Researcher: The target is a DUF3343 domain-containing protein from Romboutsia, with this sequence: MNEMYIVSFNSTHHAIRLDKLLSEASVRATTLPTPREITASCGISIRFLYDDIDKVKNTLIENSVEYKGIYKITRLENGSKKVENID

The starting binder is a nanobody: QVQLQESGGGLVQAGGSLRLSCAASGNIDSGGFSGWYRQAPGKEREFVAAIWGEDYIFVADSVKGRFTISRDNAKNTVYLQMNSLKPEDTAVYYCASDSTIYWGQGTQVTVSS

Backbone model:
Amino acid sequence: MNEMYIVSFNSTHHAIRLDKLLSEASVRATTLPTPREITASCGISIRFLYDDIDKVKNTLIENSVEYKGIYKITRLENGSKKVENID
Amino acid sequence: QVQLQESGGGLVQAGGSLRLSCAASGNIDSGGFSGWYRQAPGKEREFVAAIWGEDYIFVADSVKGRFTISRDNAKNTVYLQMNSLKPEDTAVYYCASDSTIYWGQGTQVTVSS
């Protein structure tokens, strides 16, 4: 898959909280360092499957989880990456 | 349908090395995201390393310079080479892949001092 979908965070606390909430809702998700294409600084993101985007967005809203953004990252043929805010 | 099988764990002395394998069965996207995570008793599962495509690599600061992730697409297998192991690396190690994002049963790594 040449695409990745993430929620990025400025705070480890909020990333851990979303990860737990998604797990409790049986939504598949994993943590990773925030890709450098999104931020030059350290950060944590939650990777999820696109089919779950509405569940992820609803979980963030219903639980007042603070986050930086929701992004689609695409690997292009030339090896570069395209970043789209899909929030 | 894809299934993941983790292997390569064991007991090793501090300073030693282990290589973990995550073998996938079935058809997988060879350019997908694959990663390793670990969980020590009483702690949250944490990110260790991941590879996206052939050469986009993510590594946790705590293992940088000691752990190397690689992929063999012909074998549908992702490896985690763990060198200079420390007791704090003791954990159950889990792999995940782009197509499933499942947590298997994991493989135990125990590093004795």

Where does it sit?

Modeller: It covers target strands bearing Glu3, Met4, Thr30 to Pro33, Arg47, Ile73 and Arg75, and loops bearing Met1, Arg28, Glu37 and Leu49. The nanobody uses all three CDR loops, plus its framework residues Tyr37, Phe47 and Trp103. Numbering runs sequentially along each chain, not by an antibody scheme. All structures and outcomes here are computed, not measured by experiment.

Researcher: Take the starting design as the parent, meaning the best so far. Say what Phe33Trp in CDR1 is predicted to do to the interaction.

Modeller: It loosens it. Phe33 rests against the target's Met4, Leu32 and Arg47. Tryptophan keeps Met4 and Arg47 but loses Leu32, and the binder's Ile101 comes away from the target's Ala29, Arg47 and Leu49. The larger ring probably crowds the site and disturbs CDR3.

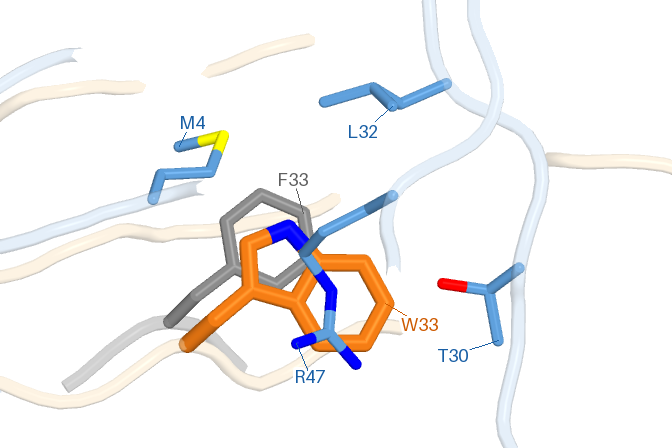
Phe33Trp near target Met4, Thr30, Leu32 and Arg47, with the old side chain gray, the new one orange and target residues blue. In every panel, a dashed line is a polar contact in that particular model; the text counts only contacts that most of the models share.

Researcher: Would the Trp52Ile variant, in CDR2, be expected to bind less well than the parent?

Modeller: Yes, far less well. Trp52 lies against the target's Glu3, Met4, Ile73 and Arg75 and hydrogen-bonds to the backbone of Met1. Isoleucine retains only Met4. The pose shifts and CDR1 loses its hold on Met1 and Arg75, despite new contacts such as a salt bridge from binder Asp55 to Arg75. A small aliphatic group apparently cannot replace the broad indole and its NH donor.

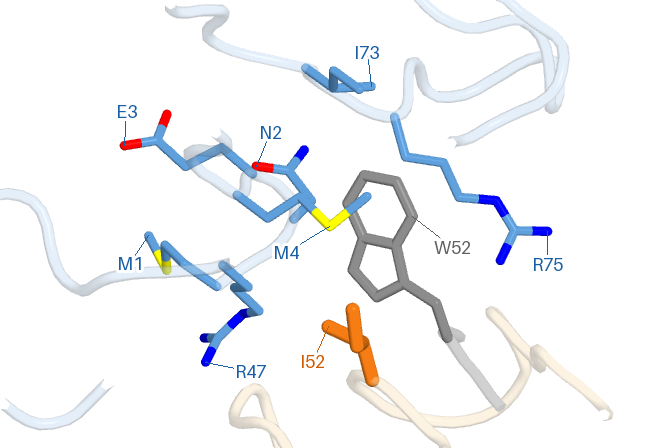
Trp52Ile with target Met1, Glu3, Met4, Ile73 and Arg75.

Researcher: In the computational model, does Phe58Ile in CDR2 tighten or loosen the complex?

Modeller: It loosens it. Phe58 covers a nonpolar patch formed by the target's Leu32, Pro33 and Pro35, whereas isoleucine reaches only Pro33. The binder's Tyr56 also stops leaning against target Glu37. Being hydrophobic seems insufficient here without the ring's reach.

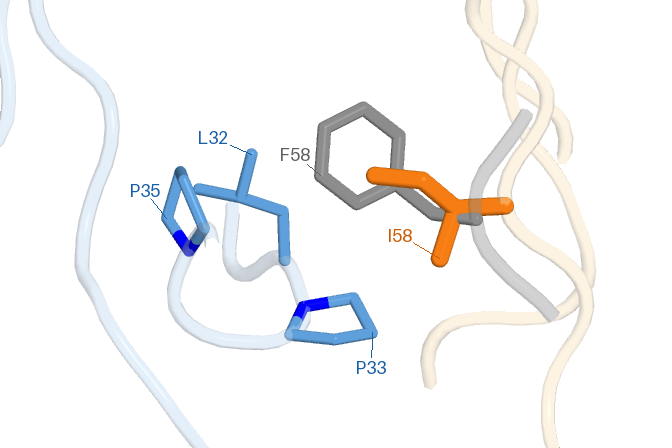
Phe58Ile with target Leu32, Pro33 and Pro35.

Researcher: What is Gly31Leu in CDR1 predicted to do to the interaction?

Modeller: Nothing notable; the interaction holds. The backbone of Gly31 hydrogen-bonds to the target's Arg75. Leucine gives up that bond and merely grazes Met1 and Arg75, while binder Asp29 loses its nonpolar contact with Met1. These contacts appear dispensable, and the parent stays.

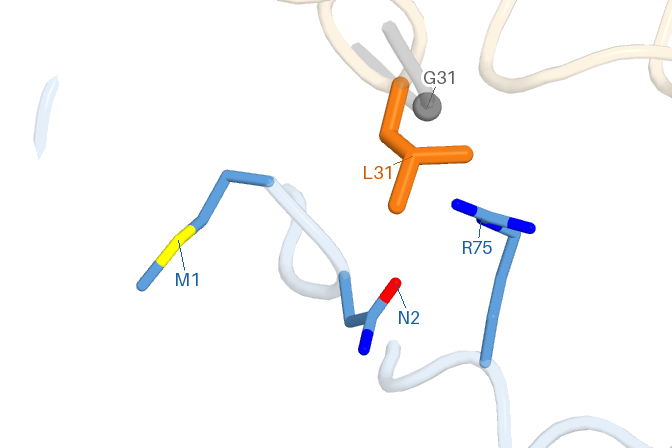
Gly31Leu with target Met1, Asn2 and Arg75.

Researcher: Would Trp52His be expected to bind less well than the parent?

Modeller: Yes, much less well. The model cannot place this variant on the target with confidence, so I have no new contacts to describe. Histidine is aromatic and can donate a hydrogen bond, but it is smaller and more polar, and probably cannot span the target's surface from Met4 to Arg75 as tryptophan does.

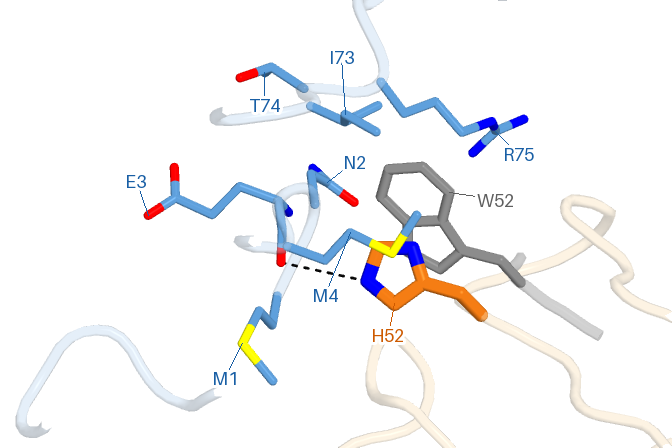
Trp52His with target Met1, Glu3, Met4, Ile73 and Arg75.

Researcher: Does Tyr102Trp in CDR3 tighten or loosen the modelled complex?

Modeller: Neither; it is essentially unchanged. Tyr102 only brushes the target's Arg28, and tryptophan settles against it. Aromatic rings often pair well with arginine, but this added contact brings no clear gain, so tyrosine stays.

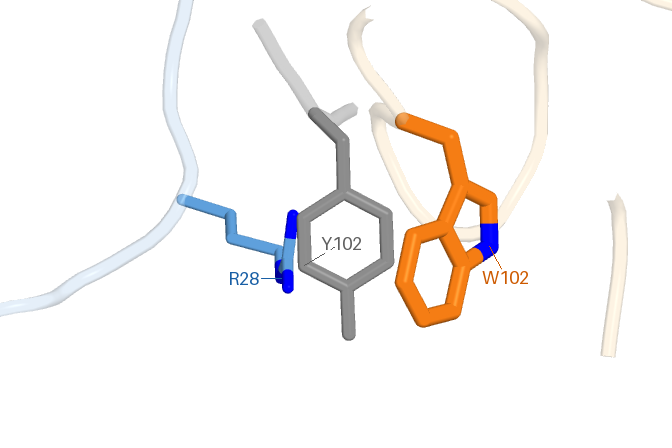
Tyr102Trp beside target Arg28.

Researcher: Say what the model predicts for Asp29Pro in CDR1.

Modeller: The interaction stays about the same. Asp29 touches the target's Met1 and hydrogen-bonds to its backbone, while proline makes no such bond and only just reaches it. Chain ends are often mobile, which may explain why this contact matters little. The substitution is not kept.

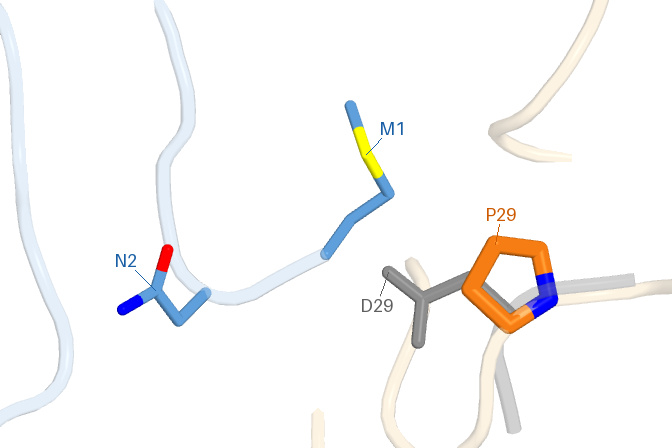
Asp29Pro with target Met1 and Asn2.

Researcher: Would Asp98Ala in CDR3 weaken the predicted binding?

Modeller: Yes, it would. Asp98 forms a salt bridge with the target's Arg47. Alanine has no charge and is left with a hydrogen bond from its own backbone to that arginine. The likely cost is the loss of a negative charge beside a positive one.

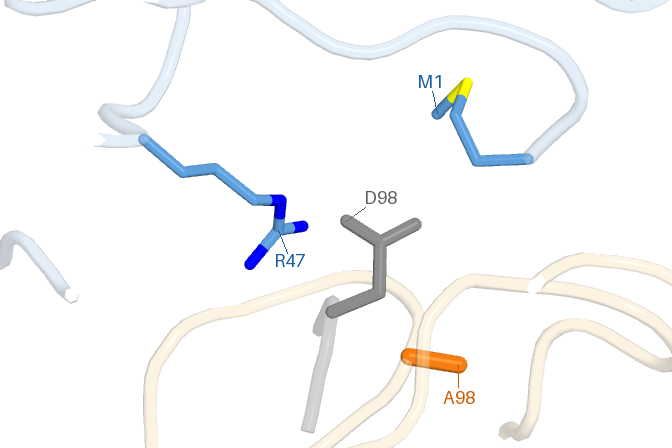
Asp98Ala with target Met1 and Arg47.

Researcher: In the model, does Thr100Asn in CDR3 tighten or loosen the complex?

Modeller: It tightens it. Both residues hydrogen-bond to the target's Arg28 through their backbone, so the local contact does not explain the gain. Elsewhere, binder Glu44 gains a salt bridge to target Lys20, while the hydrogen bonds from binder Gly31 to Arg75 and binder Tyr37 to Thr30 disappear. Asparagine may suit the loop's shape better, though that is a guess. This variant becomes the parent.

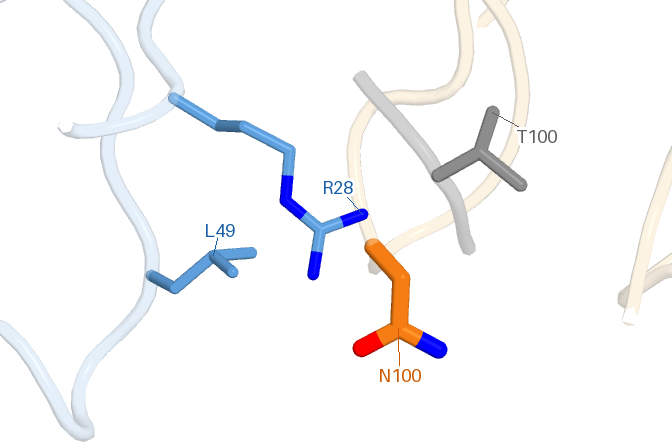
Thr100Asn with target Arg28 and Leu49.

Researcher: With Asn100 in place, what is Phe33Leu predicted to do?

Modeller: Nothing notable. Leucine keeps the contacts with target Met4 and Arg47 and loses Leu32. Tryptophan lost Leu32 too, so its penalty more plausibly came from its bulk and the disturbance of binder Ile101. The position seems not to need a ring, but with no gain, Phe33 stays.

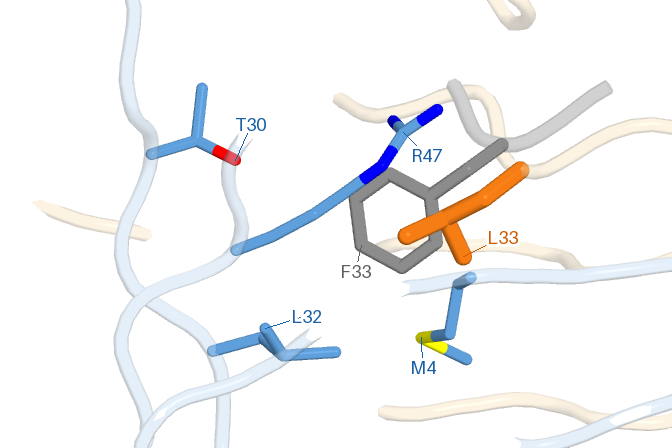
Phe33Leu with target Met4, Thr30, Leu32 and Arg47.

Researcher: Would Trp52His be expected to bind less well than this new parent?

Modeller: Yes, far less well, and again the model finds no reliable placement. Asn100 evidently does not make up for removing the indole that bonds to the target's Met1 and covers Glu3, Met4, Ile73 and Arg75.

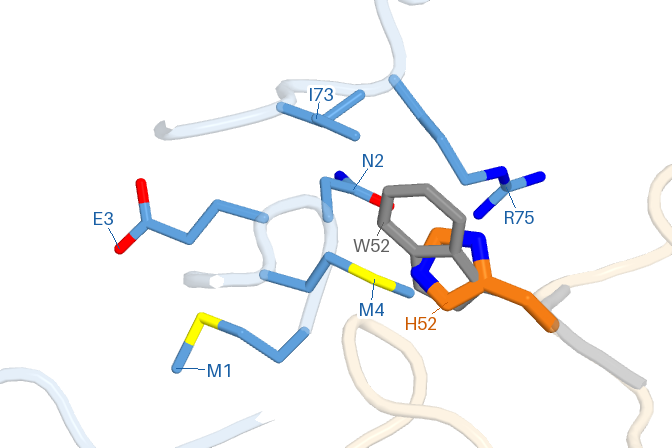
Trp52His laid onto the parent's pose, with target Met1, Glu3, Met4, Ile73 and Arg75.

Researcher: Does Tyr56Arg in CDR2 tighten or loosen the computed complex?

Modeller: It loosens it greatly. In this parent, Tyr56 lies against the target's Arg36, Glu37 and Lys81, hydrogen-bonding to Glu37 and the backbone of Arg36. With arginine, the binding arrangement is too uncertain to read contacts from. Arginine could in principle pair with Glu37, but it removes the ring and brings positive charge near Arg36 and Lys81; either could be responsible.

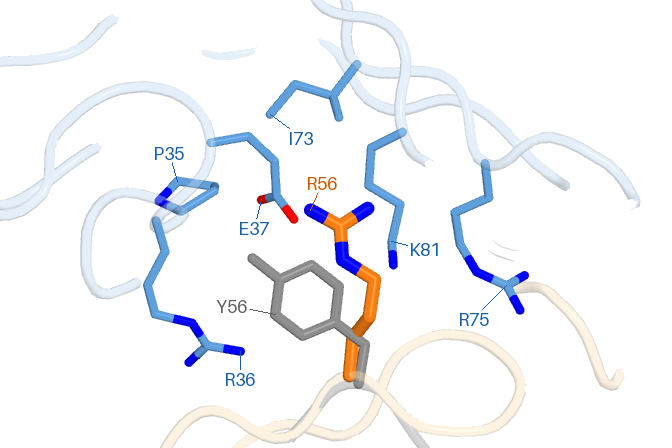
Tyr56Arg laid onto the parent's pose, with target Arg36, Glu37, Arg75 and Lys81.

Researcher: Say what Phe58Gln does to the predicted interaction.

Modeller: It loosens it sharply. Of the target's Leu32, Pro33 and Pro35, glutamine keeps only Pro33. Binder Tyr56 loses Glu37 altogether, and the salt bridge from binder Glu44 to Lys20 goes. Binder Trp52 now touches Lys81, and Asp98 regains a salt bridge to Arg47 that this parent lacks, but these do not compensate. A polar amide is probably a poor cover for leucine and prolines.

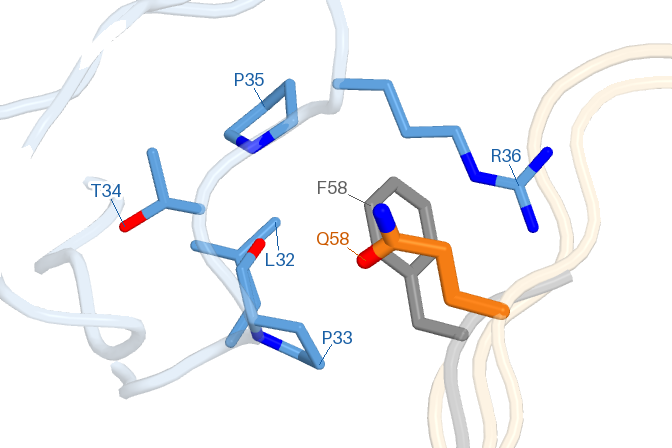
Phe58Gln with target Leu32, Pro33 and Pro35.

Researcher: Would Ile101Ala in CDR3 be expected to bind less well than the parent?

Modeller: Yes, less well. Ile101 nestles among the target's Arg28, Ala29, Arg47 and Leu49, while alanine makes no lasting contact. Binder Asp98 trades a backbone hydrogen bond to Arg47 for a salt bridge, yet the variant still falls behind. That suggests isoleucine's nonpolar bulk matters, consistent with its lost contacts in Phe33Trp.

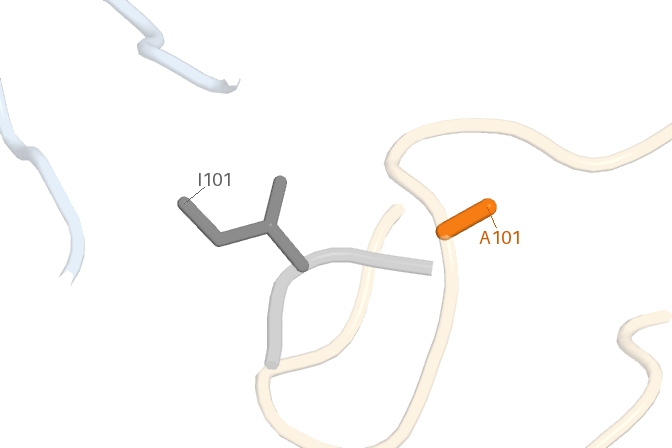
Ile101Ala with the parent laid onto the variant's pose, where no target residue is near enough to be drawn.

Researcher: In the computational model, does Ala96Gln in CDR3 tighten or loosen the complex?

Modeller: It tightens it. Ala96 hardly reaches the target's Thr30, whereas the longer glutamine hydrogen-bonds to Arg47. Binder Tyr37 recovers its hydrogen bond to Thr30, although the backbone of binder Asp98 lets go of Arg47. Glutamine seems to use spare room and give the arginine a polar partner. This variant, carrying Gln96 and Asn100, becomes the parent.

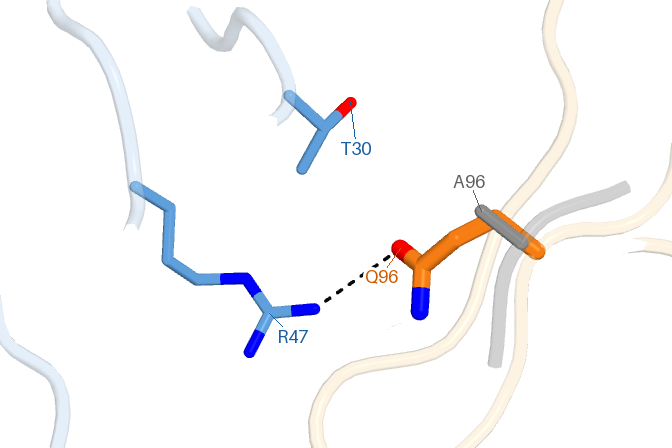
Ala96Gln with target Thr30 and Arg47.

Researcher: What is Phe58Tyr predicted to do to that parent's interaction?

Modeller: It loosens it greatly. Tyrosine keeps the target's Pro33 and gains a hydrogen bond to Lys81, but loses Leu32 and Pro35. Binder Tyr56 leaves Glu37 for the target's Arg75 and the backbone of Gly79 and Ser80. The added hydroxyl may draw the ring off its nonpolar patch. Every replacement tried at position 58 uncovers Leu32 and Pro35 and disturbs Tyr56, which suggests that these binder rings work together.

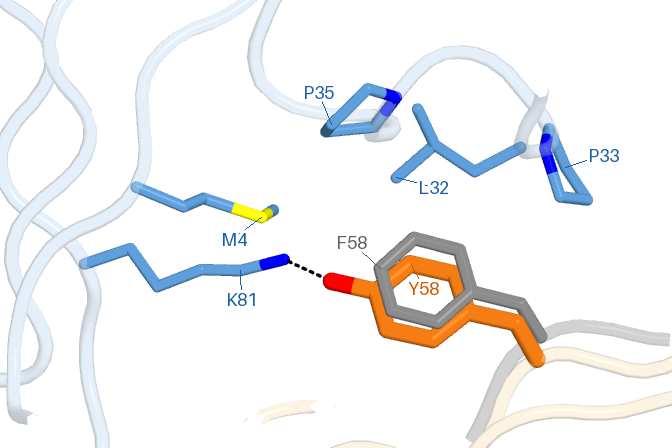
Phe58Tyr with target Leu32, Pro33, Pro35 and Lys81.

Researcher: Which design comes out best overall?

Modeller: Ala96Gln/Thr100Asn, which is predicted to bind better than the start and has a confidently modelled interface. Its sequence is: QVQLQESGGGLVQAGGSLRLSCAASGNIDSGGFSGWYRQAPGKEREFVAAIWGEDYIFVADSVKGRFTISRDNAKNTVYLQMNSLKPEDTAVYYCQSDSNIYWGQGTQVTVSS

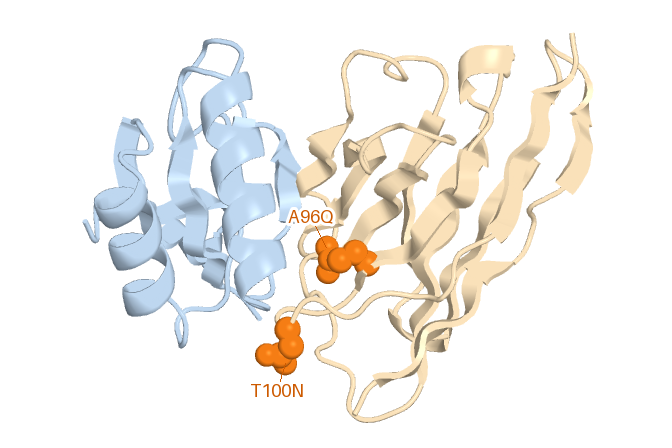
The whole final complex, with the target pale blue, the binder pale orange and the side chains of Gln96 and Asn100 as orange spheres.

Researcher: What does this target want from a binder?

Modeller: The predictions favor an aromatic CDR2: Trp52 across the target's Met4, Ile73 and Arg75, Tyr56 at Glu37, and Phe58 over Leu32, Pro33 and Pro35. In CDR3 they favor the nonpolar bulk of Ile101 near target Leu49, polar or acidic partners for target Arg47 in Gln96 and Asp98, and Asn100, for unclear reasons. Binder position 33 suits a medium-sized hydrophobic side chain, phenylalanine or leucine. Positions 29, 31 and 102 tolerate the substitutions tried, while the framework's Tyr37, Phe47 and Trp103 make contacts whose importance is untested.

The predictions argue against shrinking binder residues 52 or 101, enlarging 33, removing the charge at 98, putting arginine at 56, or making 58 smaller or more polar, even by a single hydroxyl.